User: The target is a winged helix-turn-helix transcriptional regulator from Bacillota.

Target sequence: MENTTAVLKAVADDTRMKIVKLLLQYNYCVGALARRLELTEAAVSQHIKVLREAGLLVGEKRGHFMHYDVDREQLRTLASELEKLAEIKKEECKPQDEACTKKKENTHHRDCKCHKS

Starting minibinder: SYEIVRRRIIEKIEKNHPEFLPALLEVISEIVNSLEEKLGGKEISPPLLEYIVQETTEEILEKRYESKLKGMTDAELERIHNDIKGVAVKQLQ

The two are predicted to dock like this:
Amino acid sequence: MENTTAVLKAVADDTRMKIVKLLLQYNYCVGALARRLELTEAAVSQHIKVLREAGLLVGEKRGHFMHYDVDREQLRTLASELEKLAEIKKEECKPQDEACTKKKENTHHRDCKCHKS
Amino acid sequence: SYEIVRRRIIEKIEKNHPEFLPALLEVISEIVNSLEEKLGGKEISPPLLEYIVQETTEEILEKRYESKLKGMTDAELERIHNDIKGVAVKQLQ
């Protein structure tokens, strides 16, 4: 849950979503990403840092150069958690909840929070 | 005028990284040969070209130019790497 929120925050940006899409095709370095996105290397590096700190990117040093890849399991986990949110069932008032079911015979009606929108 | 434009693109490496001009030429040559072999003259997509240039440049620098990279800072290595890749991408587009 907490890691899922970090991943969601990291991809909630147009540029970072584009970076993720490019890295899913090829393991680009920062310079390649900067050329493809028409951004500075400094800007791309800052976006990479956010994605990496969220755990969505994995860096591998090959010789003197860093390559980045997307952790697809993190994407699948995020998708699964979002599906779970959509599956949360709406709660209804139950007969045993006094605020939802009882009217006192000789008293005023009681407002039930379950019935207010 | 095409040859003049080509020389201007290469001048960035000659001016800023003259010791790596041979590396740039090797990168271009290997990619041209690879593209003819694999694609038979067909047009290469820009995303694939960028990736092939990246992989070829890194292989050549690491395996054939290691001694010239020795002692450089990470910032210098990144600059050389990206300058060669950028020039190669433009030459091969």
């Amino acid at each position: 849950m907490e890691n899922t929120t970090a991943v969601l925050k990291a991809v909630a940006d147009d540029t970072r979503m584009k970076i993720v899409k490019l890295l899913l095709q090829y393991n680009y370095c920062v310079g390649a990403l900067a050329r493809r996105l028409e951004l500075t290397e400094a800007a791309v590096s800052q976006h990479i840092k956010v994605l990496r700190e969220a755990g969505l990117l994995v860096g591998e040093k090959r010789g003197h150069f860093m390559h980045y890849d997307v952790d697809r399991e993190q994407l699948r986990t995020l998708a699964s958690e979002l599906e779970k949110l959509a599956e949360i069932k709406k709660e209804e008032c139950k007969p045993q909840d006094e605020a939802c079911t009882k009217k006192k015979e000789n008293t005023h009606h009681r407002d039930c929070k379950c019935h207010k929108s | 005028s095409y040859e003049i434009v080509r020389r201007r693109i290469i001048e960035k490496i000659e001016k800023n990284h003259p010791e790596f001009l041979p590396a740039l030429l090797e990168v271009i040559s290997e990619i041209v040969n690879s593209l003819e072999e694999k694609l038979g003259g067909k047009e290469i997509s820009p995303p694939l070209l960028e990736y092939i240039v990246q992989e070829t440049t890194e292989e050549i620098l690491e395996k054939r130019y290691e001694s010239k990279l020795k002692g450089m800072t990470d910032a210098e290595l990144e600059r050389i790497h990206n300058d060669i890749k950028g020039v190669a991408v433009k030459q091969l587009q």

Reply: All structures and binding changes here are computed by a prediction model, not measured.

User: Can the Y51->I mutant out-bind the starting design?

Reply: No, it is predicted to tie. On the binder's third helix, Y51 rests against target Y26, and isoleucine also reaches target N27 and Y28. Other contacts come and go, with binder P47 losing its backbone hydrogen bond to target Y28, so gains and losses may cancel. The starting design remains the running best.

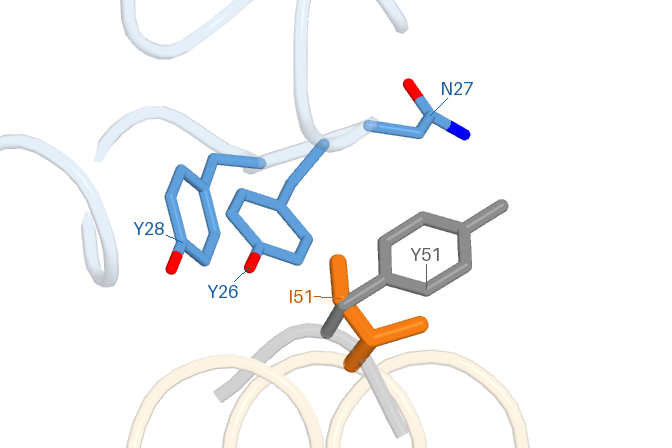
Y51->I beside target Y26, N27 and Y28, with the old side chain gray, the new one orange and target residues blue. The close-ups each come from a single predicted structure, whose polar contacts are dashed; the discussion ignores those that don't recur across predictions.

User: Does E62->D together with H81->K hurt or help binding?

Reply: It hurts predicted binding badly. Binder E62 lies along target G63, H64 and F65 and hydrogen-bonds to the H64 backbone, while binder H81, on the fourth helix, meets target C29 and F65. The mutant cannot be placed reliably on the target. The shorter aspartate may fail to reach that backbone, but neither mutation is tested alone.

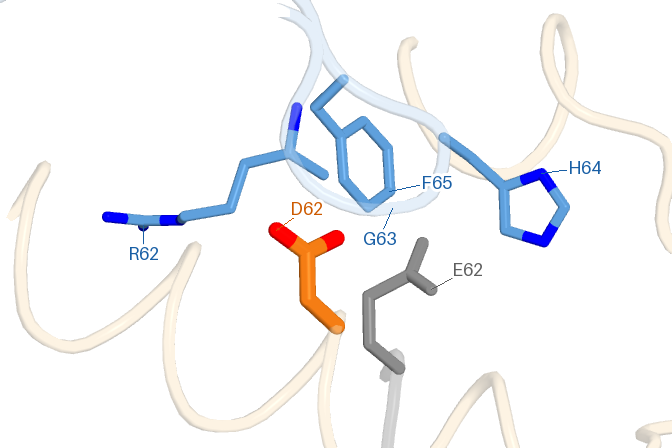
E62->D laid onto the earlier design's pose, near target R62, G63, H64 and F65.

User: Is the effect of Q54->Y on affinity enhancing, neutral or detrimental?

Reply: Strongly detrimental in the prediction. Q54, on the binder's third helix, hydrogen-bonds to the backbone of target N27 and C29 and nestles against target Y28. With tyrosine, no dependable bound arrangement emerges. A glutamine amide can donate and accept hydrogen bonds in a compact space, a geometry the bulky ring probably cannot copy.

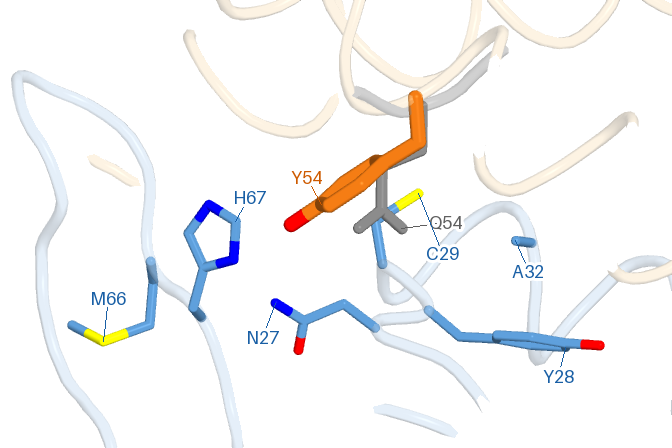
Q54->Y among target N27, Y28, C29 and H67.

User: What is the verdict on Q54->Y combined with E58->W?

Reply: Detrimental, with a large predicted loss. Besides removing the glutamine, this mutant replaces binder E58, which contacts target F65 and hydrogen-bonds to target H67. Its placement is again uncertain. Since Q54->Y is so damaging alone, the result says little about tryptophan except that it offers no rescue.

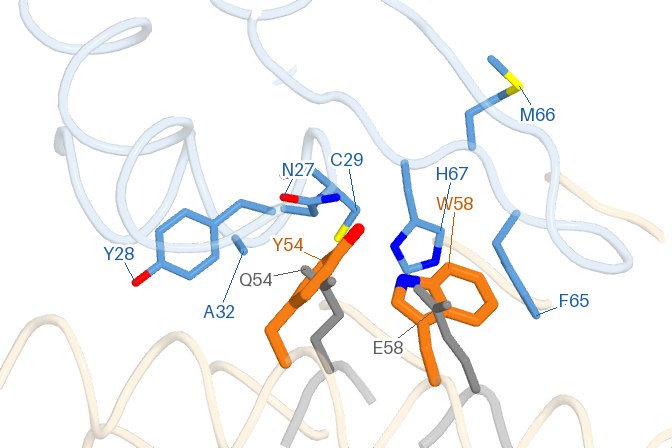
Q54->Y and E58->W laid onto the earlier design's pose, near target N27, C29, F65 and H67.

User: Is K85->M a gain-of-affinity mutation?

Reply: Yes, predicted affinity improves. On the binder's fourth helix, K85 touches only target C29, whereas methionine also reaches target A32 and R35. A flexible, uncharged side chain plausibly suits the small nonpolar patch and avoids putting a positive charge near the arginine. Binder D74 also gains a salt bridge to target K61. This mutant becomes the running best.

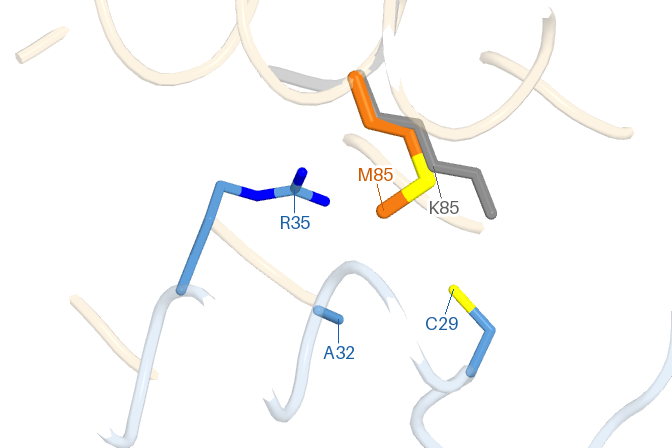
K85->M beside target C29, A32 and R35.

User: Where does E58->S with L77->T belong: stronger binder, weaker binder or no change?

Reply: No change is predicted. Serine at binder position 58 gives up target H67, and threonine at 77, on the fourth helix, gives up target H64. Both still touch target F65. The hydrogen bond to H67 therefore looks dispensable, at least in this pairing. Neither mutation is kept.

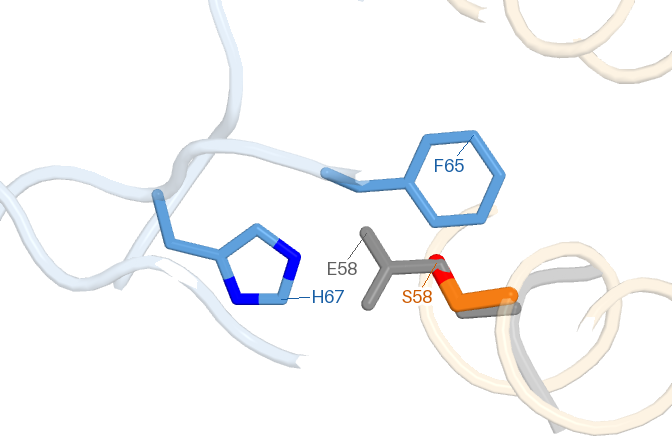
E58->S next to target F65 and H67.

User: Can a mutant with E58->M and E62->Y out-bind the running best?

Reply: No, its predicted binding falls short. Binder M58 stays against target F65 and H67 but lacks the hydrogen bond. Binder Y62 still meets target G63 and H64, yet loses F65 and the hydrogen bonds to H64. Since the H67 bond seemed dispensable earlier, position 62 is the likelier cause, though it is not isolated.

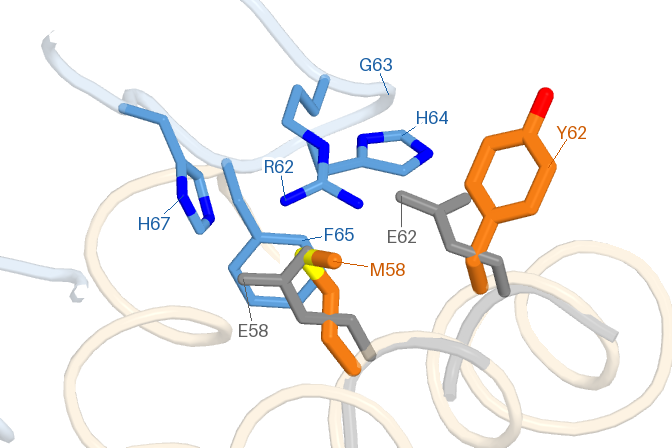
E62->Y and E58->M with target G63, H64, F65 and H67.

User: Does E50->K hurt or help?

Reply: It hurts, and the modelled loss is large. E50, on the binder's third helix, sits among target Y28, A32, R35 and R36 and forms a salt bridge with R35. Lysine holds no lasting contact there, probably because the arginines repel it. Binder P47 and M85 also lose touch with target R36 and R35, respectively.

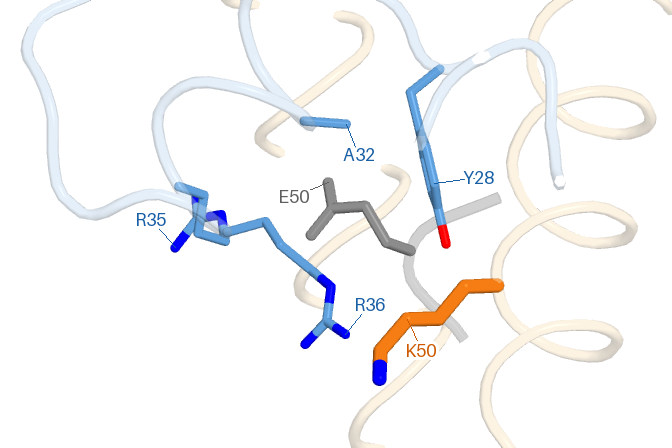
E50->K with target Y28, A32, R35 and R36.

User: How would you classify Y51->F: enhancing, neutral or detrimental?

Reply: Neutral for predicted affinity. Phenylalanine leans on target Y26 just as tyrosine does, so the hydroxyl appears unnecessary. Taken with the isoleucine result, this suggests the position accepts various hydrophobic side chains. The running best keeps Y51.

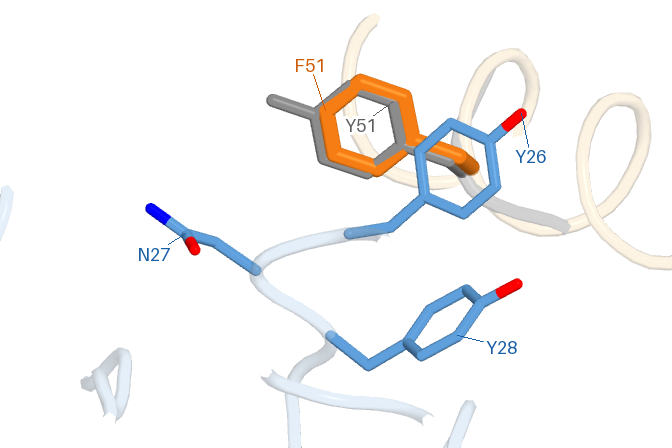
Y51->F beside target Y26, N27 and Y28.

User: Verdict on E78->Y?

Reply: Detrimental to computed binding. E78, on the binder's fourth helix, only grazes target V30, and tyrosine only brushes target E41. Binder E50 loses its close fit against target R35, but that also happens in the neutral Y51->I mutant, so the contacts do not clearly explain the drop.

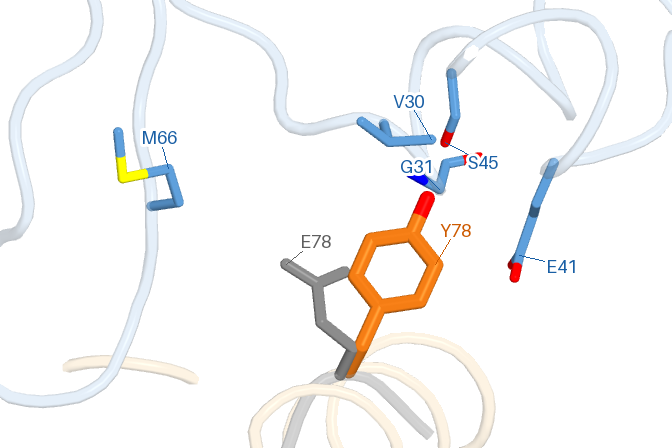
E78->Y near target V30, G31 and E41.

User: Does N82->H bring a gain in affinity?

Reply: No, it reduces predicted affinity. N82, on the binder's fourth helix, touches target G31 and E41 and makes a backbone hydrogen bond to target R35. Histidine contacts the same residues but hydrogen-bonds to E41 instead, and binder M85 parts from R35. Disturbance around that arginine may outweigh the contacts gained elsewhere.

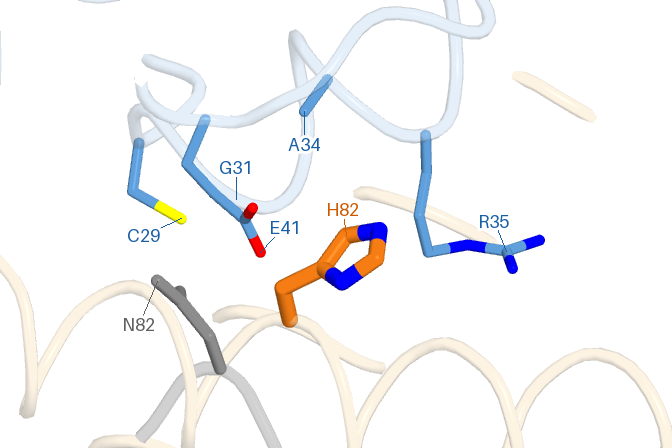
N82->H among target G31, R35 and E41.

User: Sort L48->M with Q54->S: stronger binder, weaker binder or no change?

Reply: A much weaker binder, by prediction. Binder L48, on the third helix, rests on target Y26, which methionine hardly reaches. Serine at 54 loses the hydrogen bonds to the backbone of target N27 and C29, presumably being too short. That fits a need for glutamine, although L48->M may share the blame.

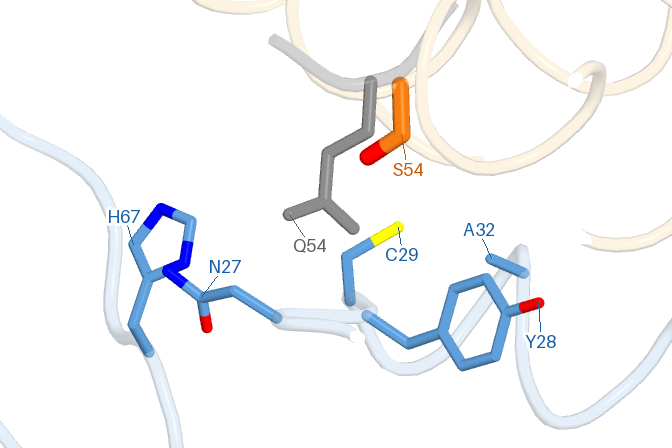
Q54->S beside target N27, Y28 and C29.

User: Can the V89->Y mutant out-bind the running best?

Reply: No, they tie in the prediction. V89, on the binder's fourth helix, just skims target R35, while tyrosine hydrogen-bonds to target R36. A bond at the edge of an interface competes with water, which may be why it adds no clear benefit. The mutation is not carried forward.

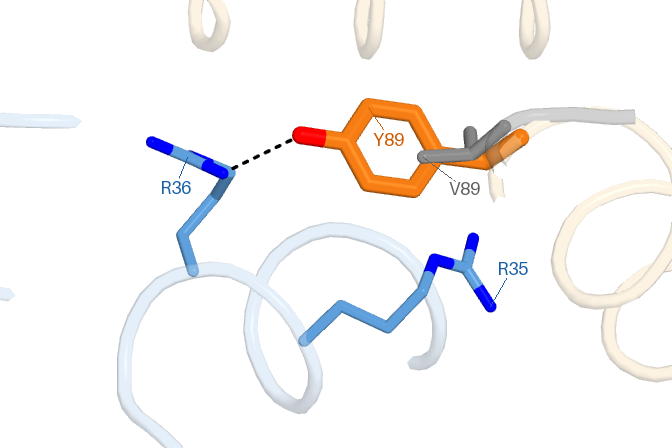
V89->Y near target R35 and R36.

User: Say whether P46->T hurts or helps.

Reply: It hurts modelled binding. Binder P46 has only a glancing contact with target R36, and threonine has no stable one, while binder E50 slips off target A32. So little direct contact explains the loss poorly. Proline may help shape the start of the third helix.

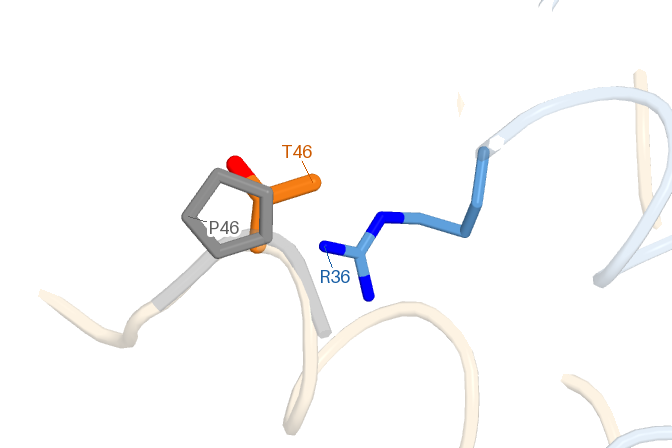
P46->T near target R36.

User: Is E50->F enhancing, neutral or detrimental?

Reply: Detrimental, with far weaker binding expected. Phenylalanine lies against target R35 and R36 but cannot form the salt bridge, and it loses target Y28 and A32. Binder M85 also comes away from target C29 and R35. Merely touching the arginines seems a poor substitute for pairing with their charge.

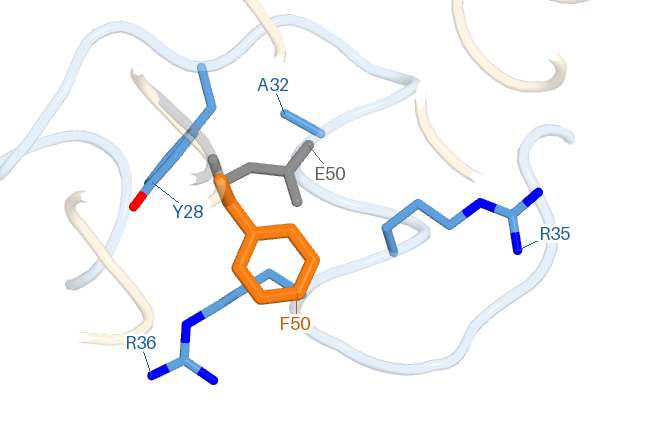
E50->F with target Y28, A32, R35 and R36.

User: And the verdict on E62->N?

Reply: Neutral, as predicted binding stays about level. Asparagine keeps the hydrogen bond to the backbone of target H64 and the contact with target F65, and adds a bond to the backbone of target R62. Backbone bonding thus seems to matter more here than charge. Asparagine is about as short as aspartate, so length alone is unlikely to explain the earlier E62->D mutant. The running best retains E62.

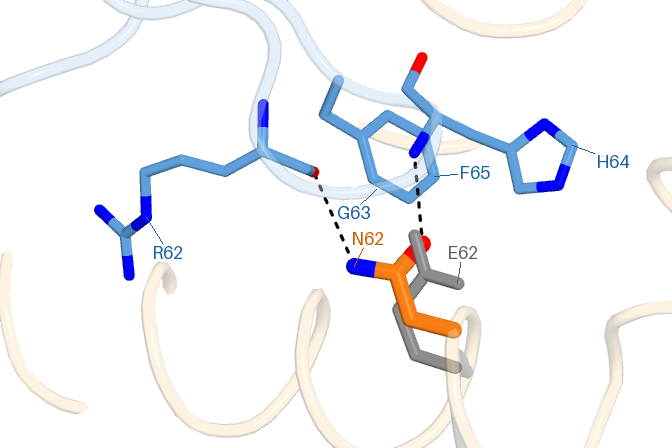
E62->N along target R62, G63, H64 and F65.

User: Is I60->T with H81->K a gain-of-affinity pair?

Reply: Yes, computed affinity improves, and both mutations join the running best. Binder position 60, on the third helix, has no persistent target contact before or after. Lysine at 81 meets target C29 and F65, as histidine does. Elsewhere, binder Y65 and D74 settle against target H64 as binder L69 leaves it, and binder P47 reaches target Y26. A subtle repositioning may be responsible, but neither mutation can take the credit alone. K81 is tolerated here, which casts suspicion on E62->D in the earlier pair.

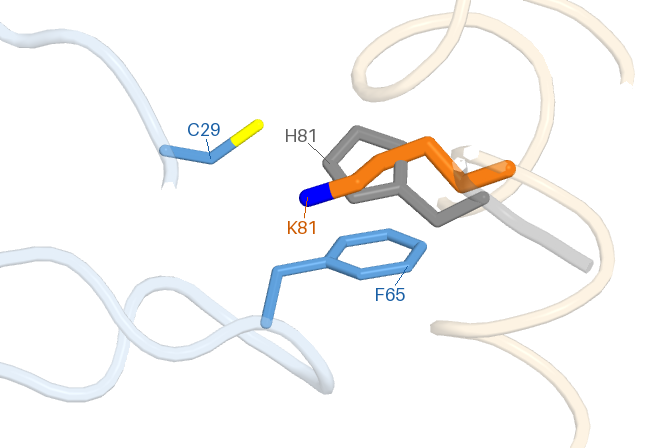
H81->K beside target C29 and F65.

User: Which bin fits E50->W with D74->G: stronger binder, weaker binder or no change?

Reply: Weaker binder, by a wide predicted margin. Tryptophan touches target R35 and R36 but loses Y28, A32 and the salt bridge. Glycine at 74 removes the salt bridge to target K61 and the contact with target H64, and may loosen the binder's fourth helix. The other E50 mutants suggest that losing the glutamate could suffice, so the cost of D74->G is unknown.

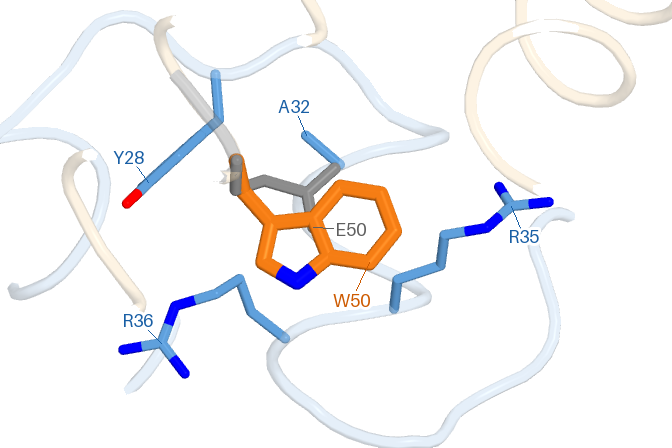
E50->W with target Y28, A32, R35 and R36.

User: Which design is best overall, and what does this target want from a binder?

Reply: The best carries K85->M, I60->T and H81->K. It is predicted to bind far better than the start, with a confidently modelled interface.

Final sequence: SYEIVRRRIIEKIEKNHPEFLPALLEVISEIVNSLEEKLGGKEISPPLLEYIVQETTEETLEKRYESKLKGMTDAELERIKNDIMGVAVKQLQ

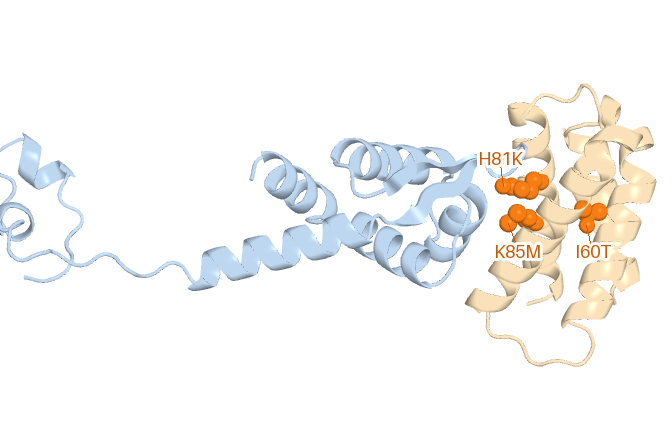
The final complex, with the target pale blue, the binder pale orange and side chains that differ from the start as orange spheres.

The predictions favor polar anchors on the binder's third helix: glutamate at 50 to pair with target R35, glutamine at 54 to bond with the backbone of target N27 and C29, and glutamate or asparagine at 62 to bond with the backbone of target H64. On the fourth helix, they favor methionine over lysine at 85, against target C29 and R35. Lysine at 81, against target C29 and F65, is favored in combination with threonine at 60.

There is latitude at binder position 51, which accepts isoleucine or phenylalanine, and at 89, which accepts tyrosine. Binder positions 58 and 77 tolerate smaller polar residues together.

The predictions argue against positive or aromatic residues at binder position 50, and against giving up Q54. They also favor keeping binder P46, E78 and N82, and caution against aspartate or tyrosine at 62, although those appear only in double mutants. Extra contacts alone do not promise better predicted binding, so preserving the salt bridge to target R35 and the hydrogen bonds to the target's backbone comes first.